# Side-chain edits in a nanobody directed at a HicB family protein

The starting design was a 124-residue nanobody, modelled with all three complementarity-determining regions (CDRs) and part of its framework against a HicB family protein from Alphaproteobacteria. All structures and binding outcomes here were computed, and none was measured.

Target sequence, possibly a single domain: MIFEFGNEAMDLREYKGHSAVIEFDDEDEIFVGHVAGVTDLVGFHAKTVTGLETAFHEAVDDYLRILAKAAG

Starting nanobody: QVQLQESGGGLVQTGGSLRLSCKASGRTSDIYQLAWSRQAPGKQREFVASIFRKSGTTYYSGSVKGRFTVSRDNAKETVYLQMNDLKPEDSAVYYCAAVIIGEERVFGPDNVYWGRGTQVTVSS

The two are predicted to dock like this:
Amino acid sequence: MIFEFGNEAMDLREYKGHSAVIEFDDEDEIFVGHVAGVTDLVGFHAKTVTGLETAFHEAVDDYLRILAKAAG
Amino acid sequence: QVQLQESGGGLVQTGGSLRLSCKASGRTSDIYQLAWSRQAPGKQREFVASIFRKSGTTYYSGSVKGRFTVSRDNAKETVYLQMNDLKPEDSAVYYCAAVIIGEERVFGPDNVYWGRGTQVTVSS
Repeated sequence: MIFEFGNEAMDLREYKGHSAVIEFDDEDEIFVGHVAGVTDLVGFHAKTVTGLETAFHEAVDDYLRILAKAAG
Repeated sequence: QVQLQESGGGLVQTGGSLRLSCKASGRTSDIYQLAWSRQAPGKQREFVASIFRKSGTTYYSGSVKGRFTVSRDNAKETVYLQMNDLKPEDSAVYYCAAVIIGEERVFGPDNVYWGRGTQVTVSS
């Protein structure tokens, strides 16, 4: 896993067919992002790279759960 | 607490242009992203465009890419959506949204504040 950090975008591996758009806020020392390519605004954040991957996966899982309920 | 107020909606013919504005007030320092979503009658709300508050990096849904431009004026706490080459399928209520850092969860609807929306109607 390779990250380019600084003023560049973070690359997280796709999860269940979704990718992430992420930026680091150096003033507040926090990663902020949203799930790319979905029809709603699904945001997430974390203070660490490990936490960021977890937050992204949980956000995708929660979004898919909501979609499944709306469809059923 | 963040409050969002959209303006600039209206009626326009196919091929026309509109510019939406969204003014943020309250604890605007908590905002990390600003976004536009839209909802047509009988449809789910859908993402349109977003901009990271500090870097100005932008993202667009495929349906509007190349036609819409999101921008911001941080001094005025305002985000804009320039909509060109409008089509009837762009007709919707357009909502401004602000993404903040949630205290209890790292994701979910509690991390997003929504405006009241502004109607855009594109006639044939």

Residues are numbered sequentially along each chain, not by an antibody scheme. In CDR1, Tyr32 lay against target Asp25, Asp28, Ile30 and Val32. In CDR2, Phe52 and Tyr59 covered the strand around target Val21, while Lys54 paired with target Asp25 and Glu27. CDR3 reached target Phe44 and His45, and the binder's Ala35, Phe47, Val112 and Trp114 surrounded target Leu41. This design was the first lead.

## 1. Positions 52, 107 and 110

With methionine in place of Phe52, tyrosine in place of Phe107 and alanine in place of Asp110, the modelled interaction got stronger. The pose shifted, and Tyr107 in CDR3 reached beyond target Phe44 to Glu58, Ala59 and Asp62 on the target helix. Met52 kept only target Glu23. Position 110 made no steady contact either way, although removing its charge may have suited this acidic target. All three edits were carried forward.

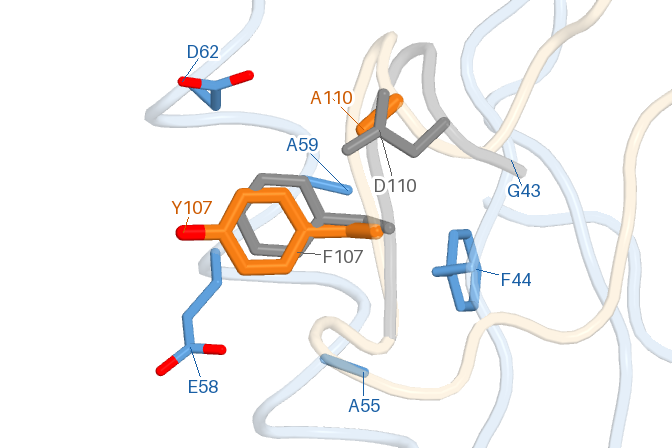
Tyrosine in place of Phe107 and alanine in place of Asp110 near target Phe44, Glu58 and Asp62, with old side chains gray, new ones orange and target residues blue. These views use one predicted model apiece and draw its polar contacts as dashes; the text follows the consensus of the predictions, so the two can differ.

## 2. Position 33

Glutamate in place of Gln33 was expected to give a much stronger binder. Both side chains hydrogen-bonded to target His34 and rested against it, so the contacts alone did not explain the gain. A carboxylate may be the better partner, particularly if the histidine carries some positive charge. This candidate became the current lead.

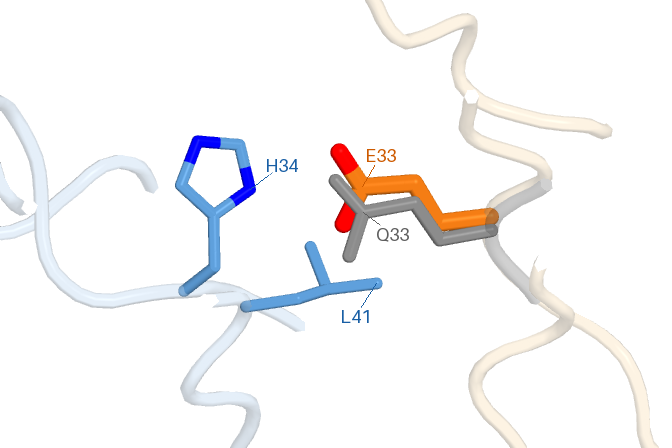
Glutamate in place of Gln33, beside target His34 and Leu41.

## 3. Positions 99 and 109

Leucine in place of Val99 and arginine in place of Pro109 strengthened the modelled interaction. Leu99 stayed on target Leu41. Whereas the proline had touched target Ile66, Arg109 lay against target Ala59 and formed a salt bridge with Asp62, a plausible source of the gain. The pose shifted, moving the backbone hydrogen bonding of Val106 from target His45 to Lys47. Both edits were kept.

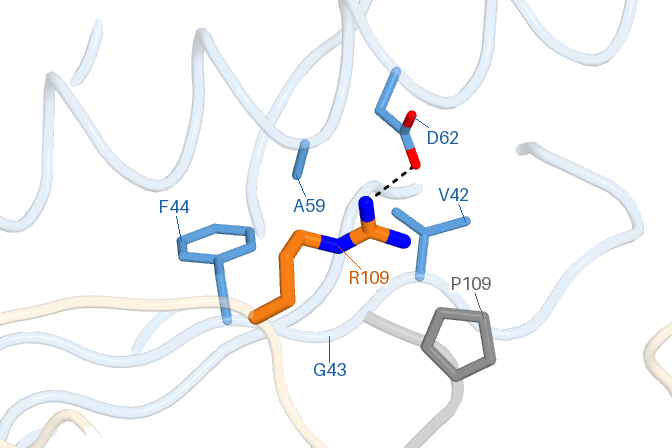
Arginine in place of Pro109 near target Ala59 and Asp62, with the old binder laid onto the new pose.

## 4. Positions 32, 55 and 59

A candidate with histidine in place of Tyr32, valine in place of Ser55 and phenylalanine in place of Tyr59 was expected to be a much weaker binder. It could not be placed reliably on the target, so its contacts were unknown. In the current lead, Tyr32 hydrogen-bonded to the target backbone at Gly33 and Phe44, and Ser55 to target Glu23. Each edit removed a hydroxyl, which may have mattered.

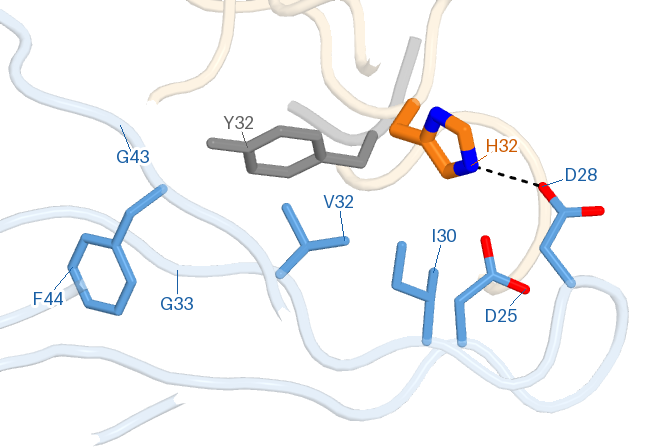
Histidine in place of Tyr32, with target Asp25, Asp28, Val32, Gly33 and Phe44.

## 5. Positions 32, 102 and 105

Leucine in place of both Tyr32 and Gly102, with asparagine in place of Arg105, made the modelled interaction much weaker. Leu32 still touched target Val32 but had no polar group for the tyrosine's hydrogen bonds. Leu102 lost the glycine's backbone bond to target His45. Position 105 was peripheral before and after.

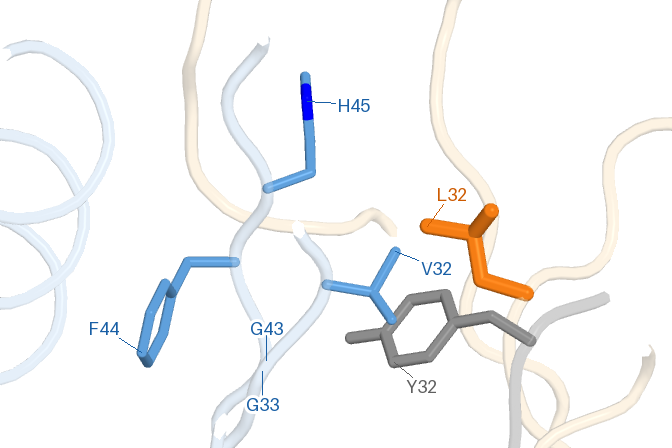
Leucine in place of Tyr32, near target Val32, Gly33 and Phe44.

## 6. Positions 32, 107 and 112

Histidine in place of Tyr32, leucine in place of Tyr107 and asparagine in place of Val112 gave a much weaker expected binder. Tyr107 had spanned target Ala46, Gly51, Thr54, Ala55 and Glu58, hydrogen-bonding to the last, whereas leucine reached neither Thr54 nor Glu58. New hydrogen bonds from His32 to target Asp25 and Asp28, and from Asn112 to the backbone of target Leu41, apparently did not compensate.

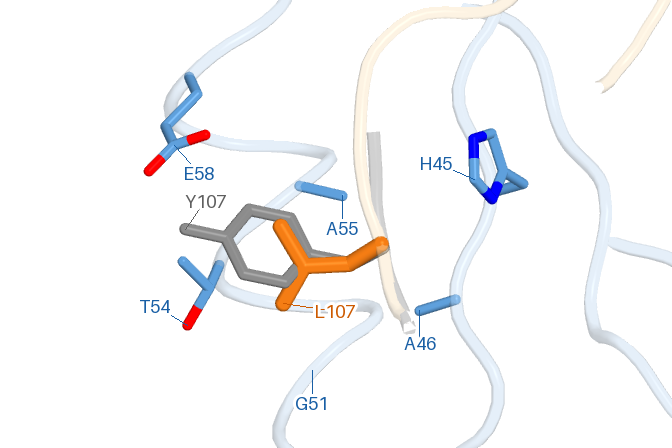
Leucine in place of Tyr107, facing target Ala46, Gly51, Thr54, Ala55 and Glu58.

## 7. Positions 59, 101 and 107

The modelled interaction got much weaker with valine in place of Tyr59, phenylalanine in place of Ile101 and serine in place of Tyr107. Phe101 kept the isoleucine's partners, so the two smaller side chains were likelier causes. Val59 no longer reached target His34, and Ser107 retained target Ala46 but none of the helix.

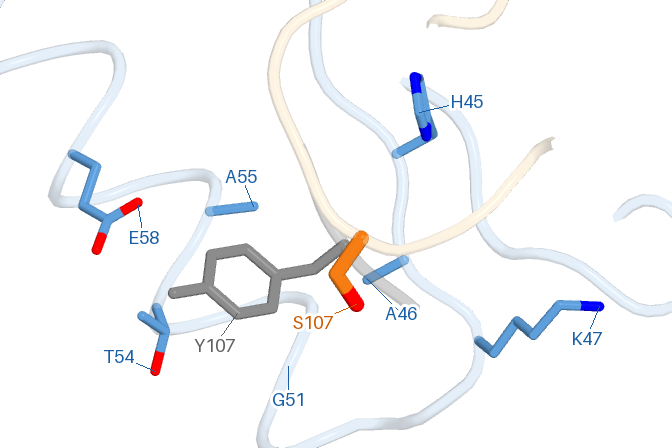
Serine in place of Tyr107, with target Ala46, Thr54, Ala55 and Glu58.

## 8. Positions 105 and 110

With tyrosine in place of both Arg105 and Ala110, the candidate was expected to be a much weaker binder. Tyr105 remained marginal, while Tyr110 kept the backbone bond to target Gly43 and added contact with target Val32. The binder's Tyr32 moved from target Gly33 toward Asp28. These contacts offered no clear explanation, although losing a positive charge near an acidic target may have contributed.

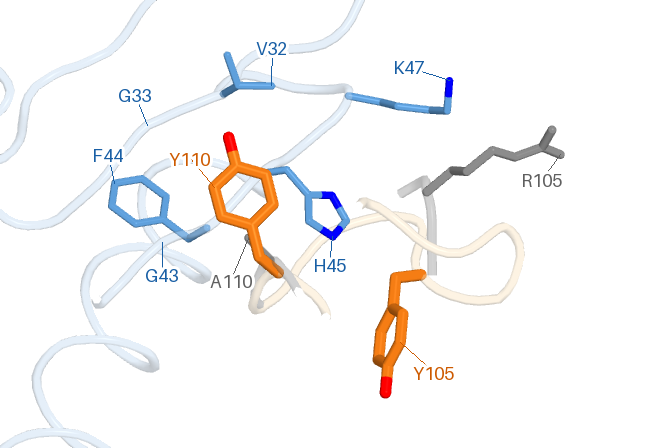
Tyrosine in place of Ala110 and Arg105, near target Val32, Gly43, His45 and Lys47.

## 9. Positions 33 and 107

Tyrosine in place of Glu33 and histidine in place of Tyr107 weakened the modelled interaction. Tyr33 touched target His34 and Leu41 but lost the hydrogen bond to the histidine, and His107 fell short of target Thr54 and Glu58. Framework Phe47 also lost its hold on target Thr39 and Leu41.

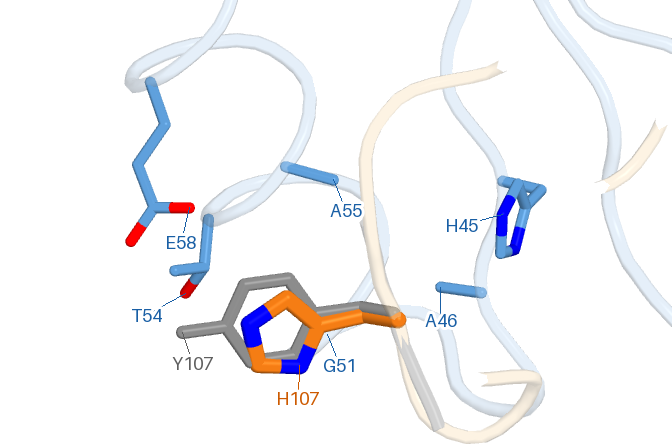
Histidine in place of Tyr107, facing target Ala46, Gly51, Ala55 and Glu58.

## 10. Positions 99, 107 and 108

Isoleucine in place of Leu99, histidine in place of Tyr107 and arginine in place of Gly108 were expected to make a much weaker binder. Ile99 only grazed target Leu41, and His107 kept just target Ala46 and Gly51. Arg108 preserved the backbone bond to target His45 but added no contact. Thinner packing at two sites was a plausible cause.

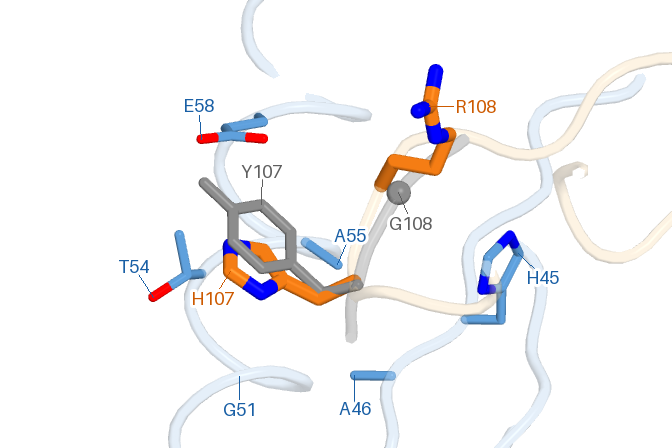
Histidine in place of Tyr107 and arginine in place of Gly108, near target His45, Ala46 and Gly51.

## 11. Positions 100, 106 and 110

Alanine in place of Ile100, proline in place of Val106 and leucine in place of Ala110 made the modelled interaction stronger. Leu110 kept the backbone bond to target Gly43 and extended its packing along that strand to Phe44 and His45. Pro106 retained the backbone bond to target Lys47 and may have stiffened CDR3, while position 100 still had no steady contact. Tyr32 moved to hydrogen-bond with target Asp28. This candidate became the current lead.

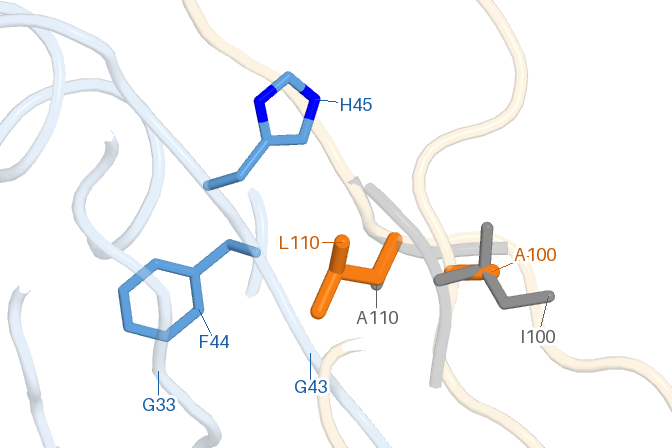
Leucine in place of Ala110 and alanine in place of Ile100, with target Gly43, Phe44 and His45.

## 12. Positions 32, 109 and 112

The candidate with arginine in place of Tyr32, serine in place of Arg109 and isoleucine in place of Val112 was expected to be a much weaker binder. Arg32 formed salt bridges with target Asp25 and Asp28 but gave up contact with Ile30. Ser109 lost the salt bridge to target Asp62, and Ile112 stayed on target Leu41. New charge pairs at one site apparently could not offset the losses.

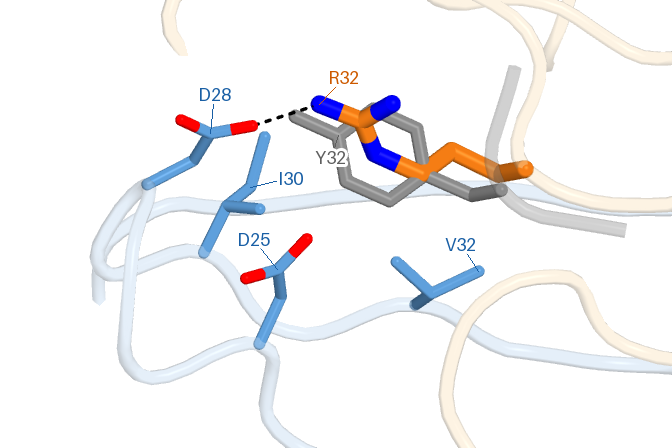
Arginine in place of Tyr32, among target Asp25, Asp28, Ile30 and Val32.

## 13. Positions 54 and 110

Tyrosine in place of Lys54 and asparagine in place of Leu110 greatly weakened the modelled interaction. The lysine's salt bridges to target Asp26 and Glu27 gave way to hydrogen bonding with Glu27, and neighbouring Arg53 lost its bridges to target Asp25 and Asp28. Asn110 exchanged packing on target His45 for a hydrogen bond. The acidic loop was left without these countercharges, which probably mattered.

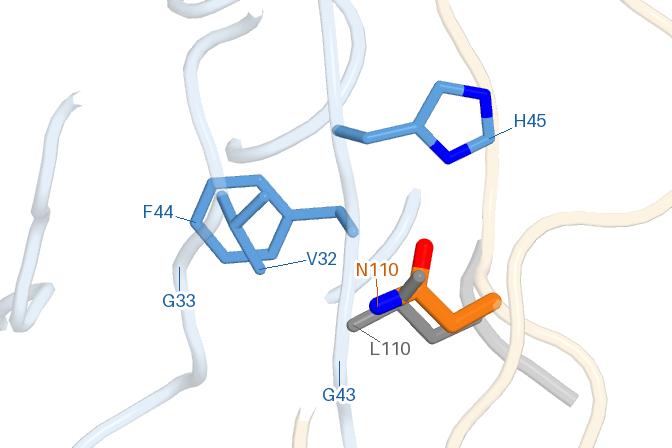
Asparagine in place of Leu110, beside target Gly43, Phe44 and His45.

## 14. Positions 53 and 110

A much weaker binder was expected with tyrosine in place of both Arg53 and Leu110. The arginine had bridged target Asp25 and Asp28, whereas the uncharged Tyr53 made no steady contact. Tyr110 traded target His45 for Val32, and the binder's Val112 came off target Leu41.

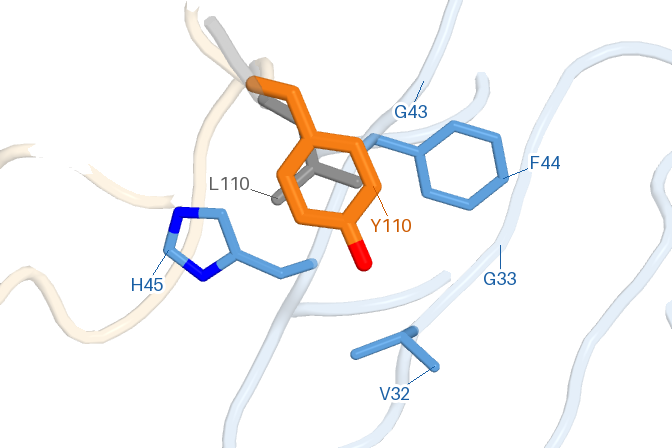
Tyrosine in place of Leu110, near target Val32, Gly43, Phe44 and His45.

## 15. Positions 59 and 107

With glutamine in place of Tyr59 and leucine in place of Tyr107, the modelled interaction got weaker. Gln59 kept target Val21 but not His34. Leu107 only brushed target Glu58, and adjacent Pro106 lost its backbone bond to target Lys47, suggesting that the large ring had helped seat this part of CDR3.

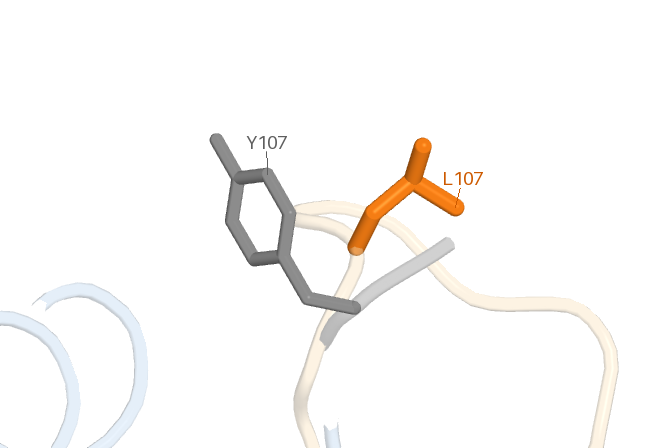
Leucine in place of Tyr107, with the old binder laid onto the new pose and no target residue close enough to be drawn.

## 16. Positions 54, 59 and 110

Histidine in place of Lys54, leucine in place of Tyr59 and tyrosine in place of Leu110 produced a much weaker expected binder. His54 hydrogen-bonded to target Asp25 and Glu27, but the salt bridges from positions 53 and 54 disappeared. Leu59 lost target Val21. Tyr110 kept the leucine's partners and added target Val32, so the CDR2 losses were the more evident explanation.

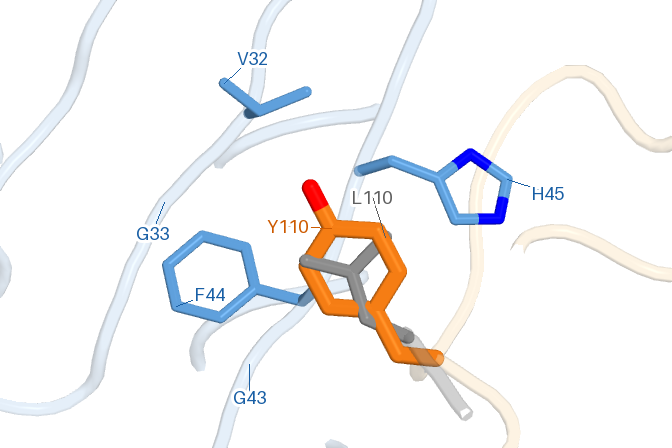
Tyrosine in place of Leu110, with target Val32, Gly43, Phe44 and His45.

## 17. Positions 99, 107 and 110

Tyrosine in place of both Leu99 and Leu110, with threonine in place of Tyr107, left the modelled interaction much weaker. Tyr99 abandoned target Leu41 for Val32 and the Gly43 to His45 strand, while Tyr110 lost steady contact, perhaps because two large rings competed for one surface. Thr107 scarcely met the target helix, and Arg53 lost its salt bridges.

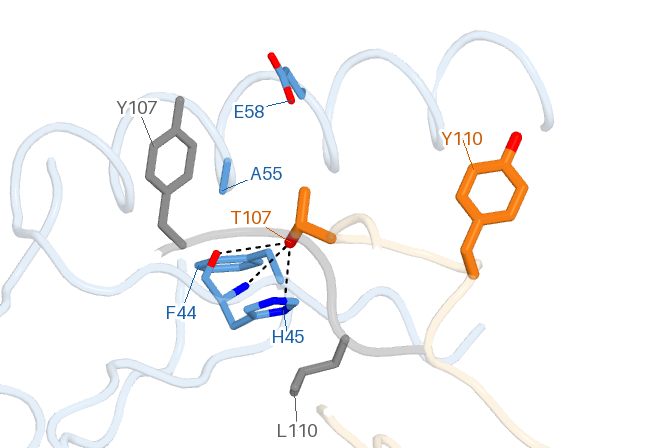
Threonine in place of Tyr107 and tyrosine in place of Leu110 near target Phe44, His45, Ala55 and Glu58, with the old binder laid onto the new pose.

## 18. Positions 53 and 110

Tryptophan in place of Arg53 and serine in place of Leu110 were expected to give a weaker binder. Like tyrosine, tryptophan found no steady contact where arginine had paired with two target aspartates. Ser110 hydrogen-bonded to the target backbone at Gly43 and Phe44 but packed only against Gly43, and Tyr32 swung away from target Asp28.

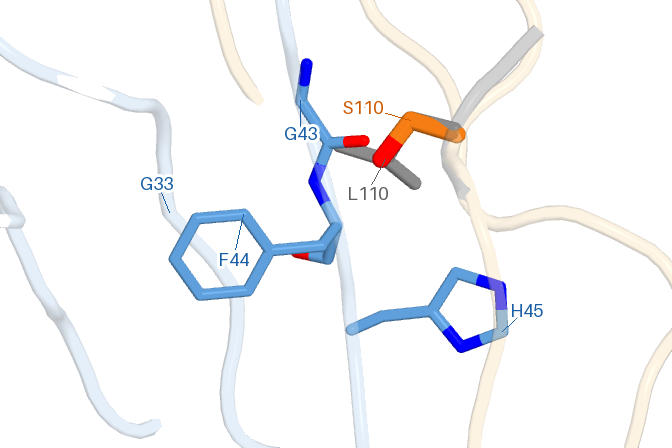
Serine in place of Leu110, beside target Gly43, Phe44 and His45.

## 19. Position 35

Phenylalanine in place of Ala35 made the modelled interaction weaker. The ring kept target Leu41 and added His34, but Glu33 lost its packing on that histidine, and framework Phe47 lost its backbone bond and packing with target Thr39. The larger side chain probably crowded its neighbours.

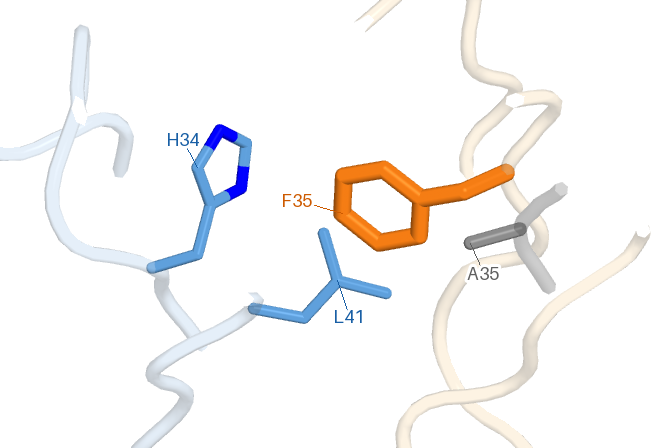
Phenylalanine in place of Ala35, next to target His34 and Leu41.

## What the predictions favor for this target

The best design was candidate 11, which had a confidently modelled interface and was expected to be a much stronger binder than the start. It carried Glu33, Met52, Leu99, Ala100, Pro106, Tyr107, Arg109 and Leu110.

Final nanobody: QVQLQESGGGLVQTGGSLRLSCKASGRTSDIYELAWSRQAPGKQREFVASIMRKSGTTYYSGSVKGRFTVSRDNAKETVYLQMNDLKPEDSAVYYCAALAIGEERPYGRLNVYWGRGTQVTVSS

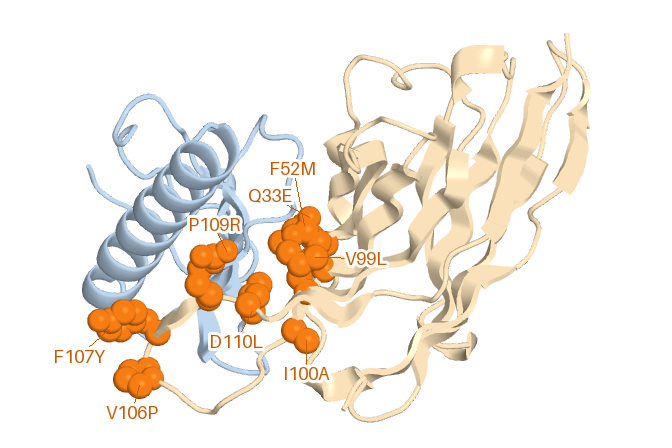
The whole final complex, with the target pale blue, the binder pale orange and side chains that differ from the start as orange spheres.

The predictions favored positive charges facing the target's acidic patches: binder Arg53 and Lys54 at target Asp25 to Asp28, and binder Arg109 at target Asp62. Opposite target His34, they favored glutamate at binder position 33. Tyrosine was preferred at binder positions 32, 59 and 107, covering the target's Ile30 and Val32 patch, its Val21 and His34 patch, and its helix, respectively.

CDR3 was held by backbone hydrogen bonds to target Gly43, His45 and Lys47, with leucine at binder position 110 lying along the strand. Target Leu41 was best enclosed by binder Leu99, Val112, Phe47 and Trp114, with a small residue at 35.

The predictions argued against removing those charges, shrinking Tyr59 or Tyr107, replacing Tyr32, or putting aromatic bulk at 35 or 110. Only the edits to glutamate at 33 and phenylalanine at 35 were tested alone, so the other preferences remained inferences from combined edits.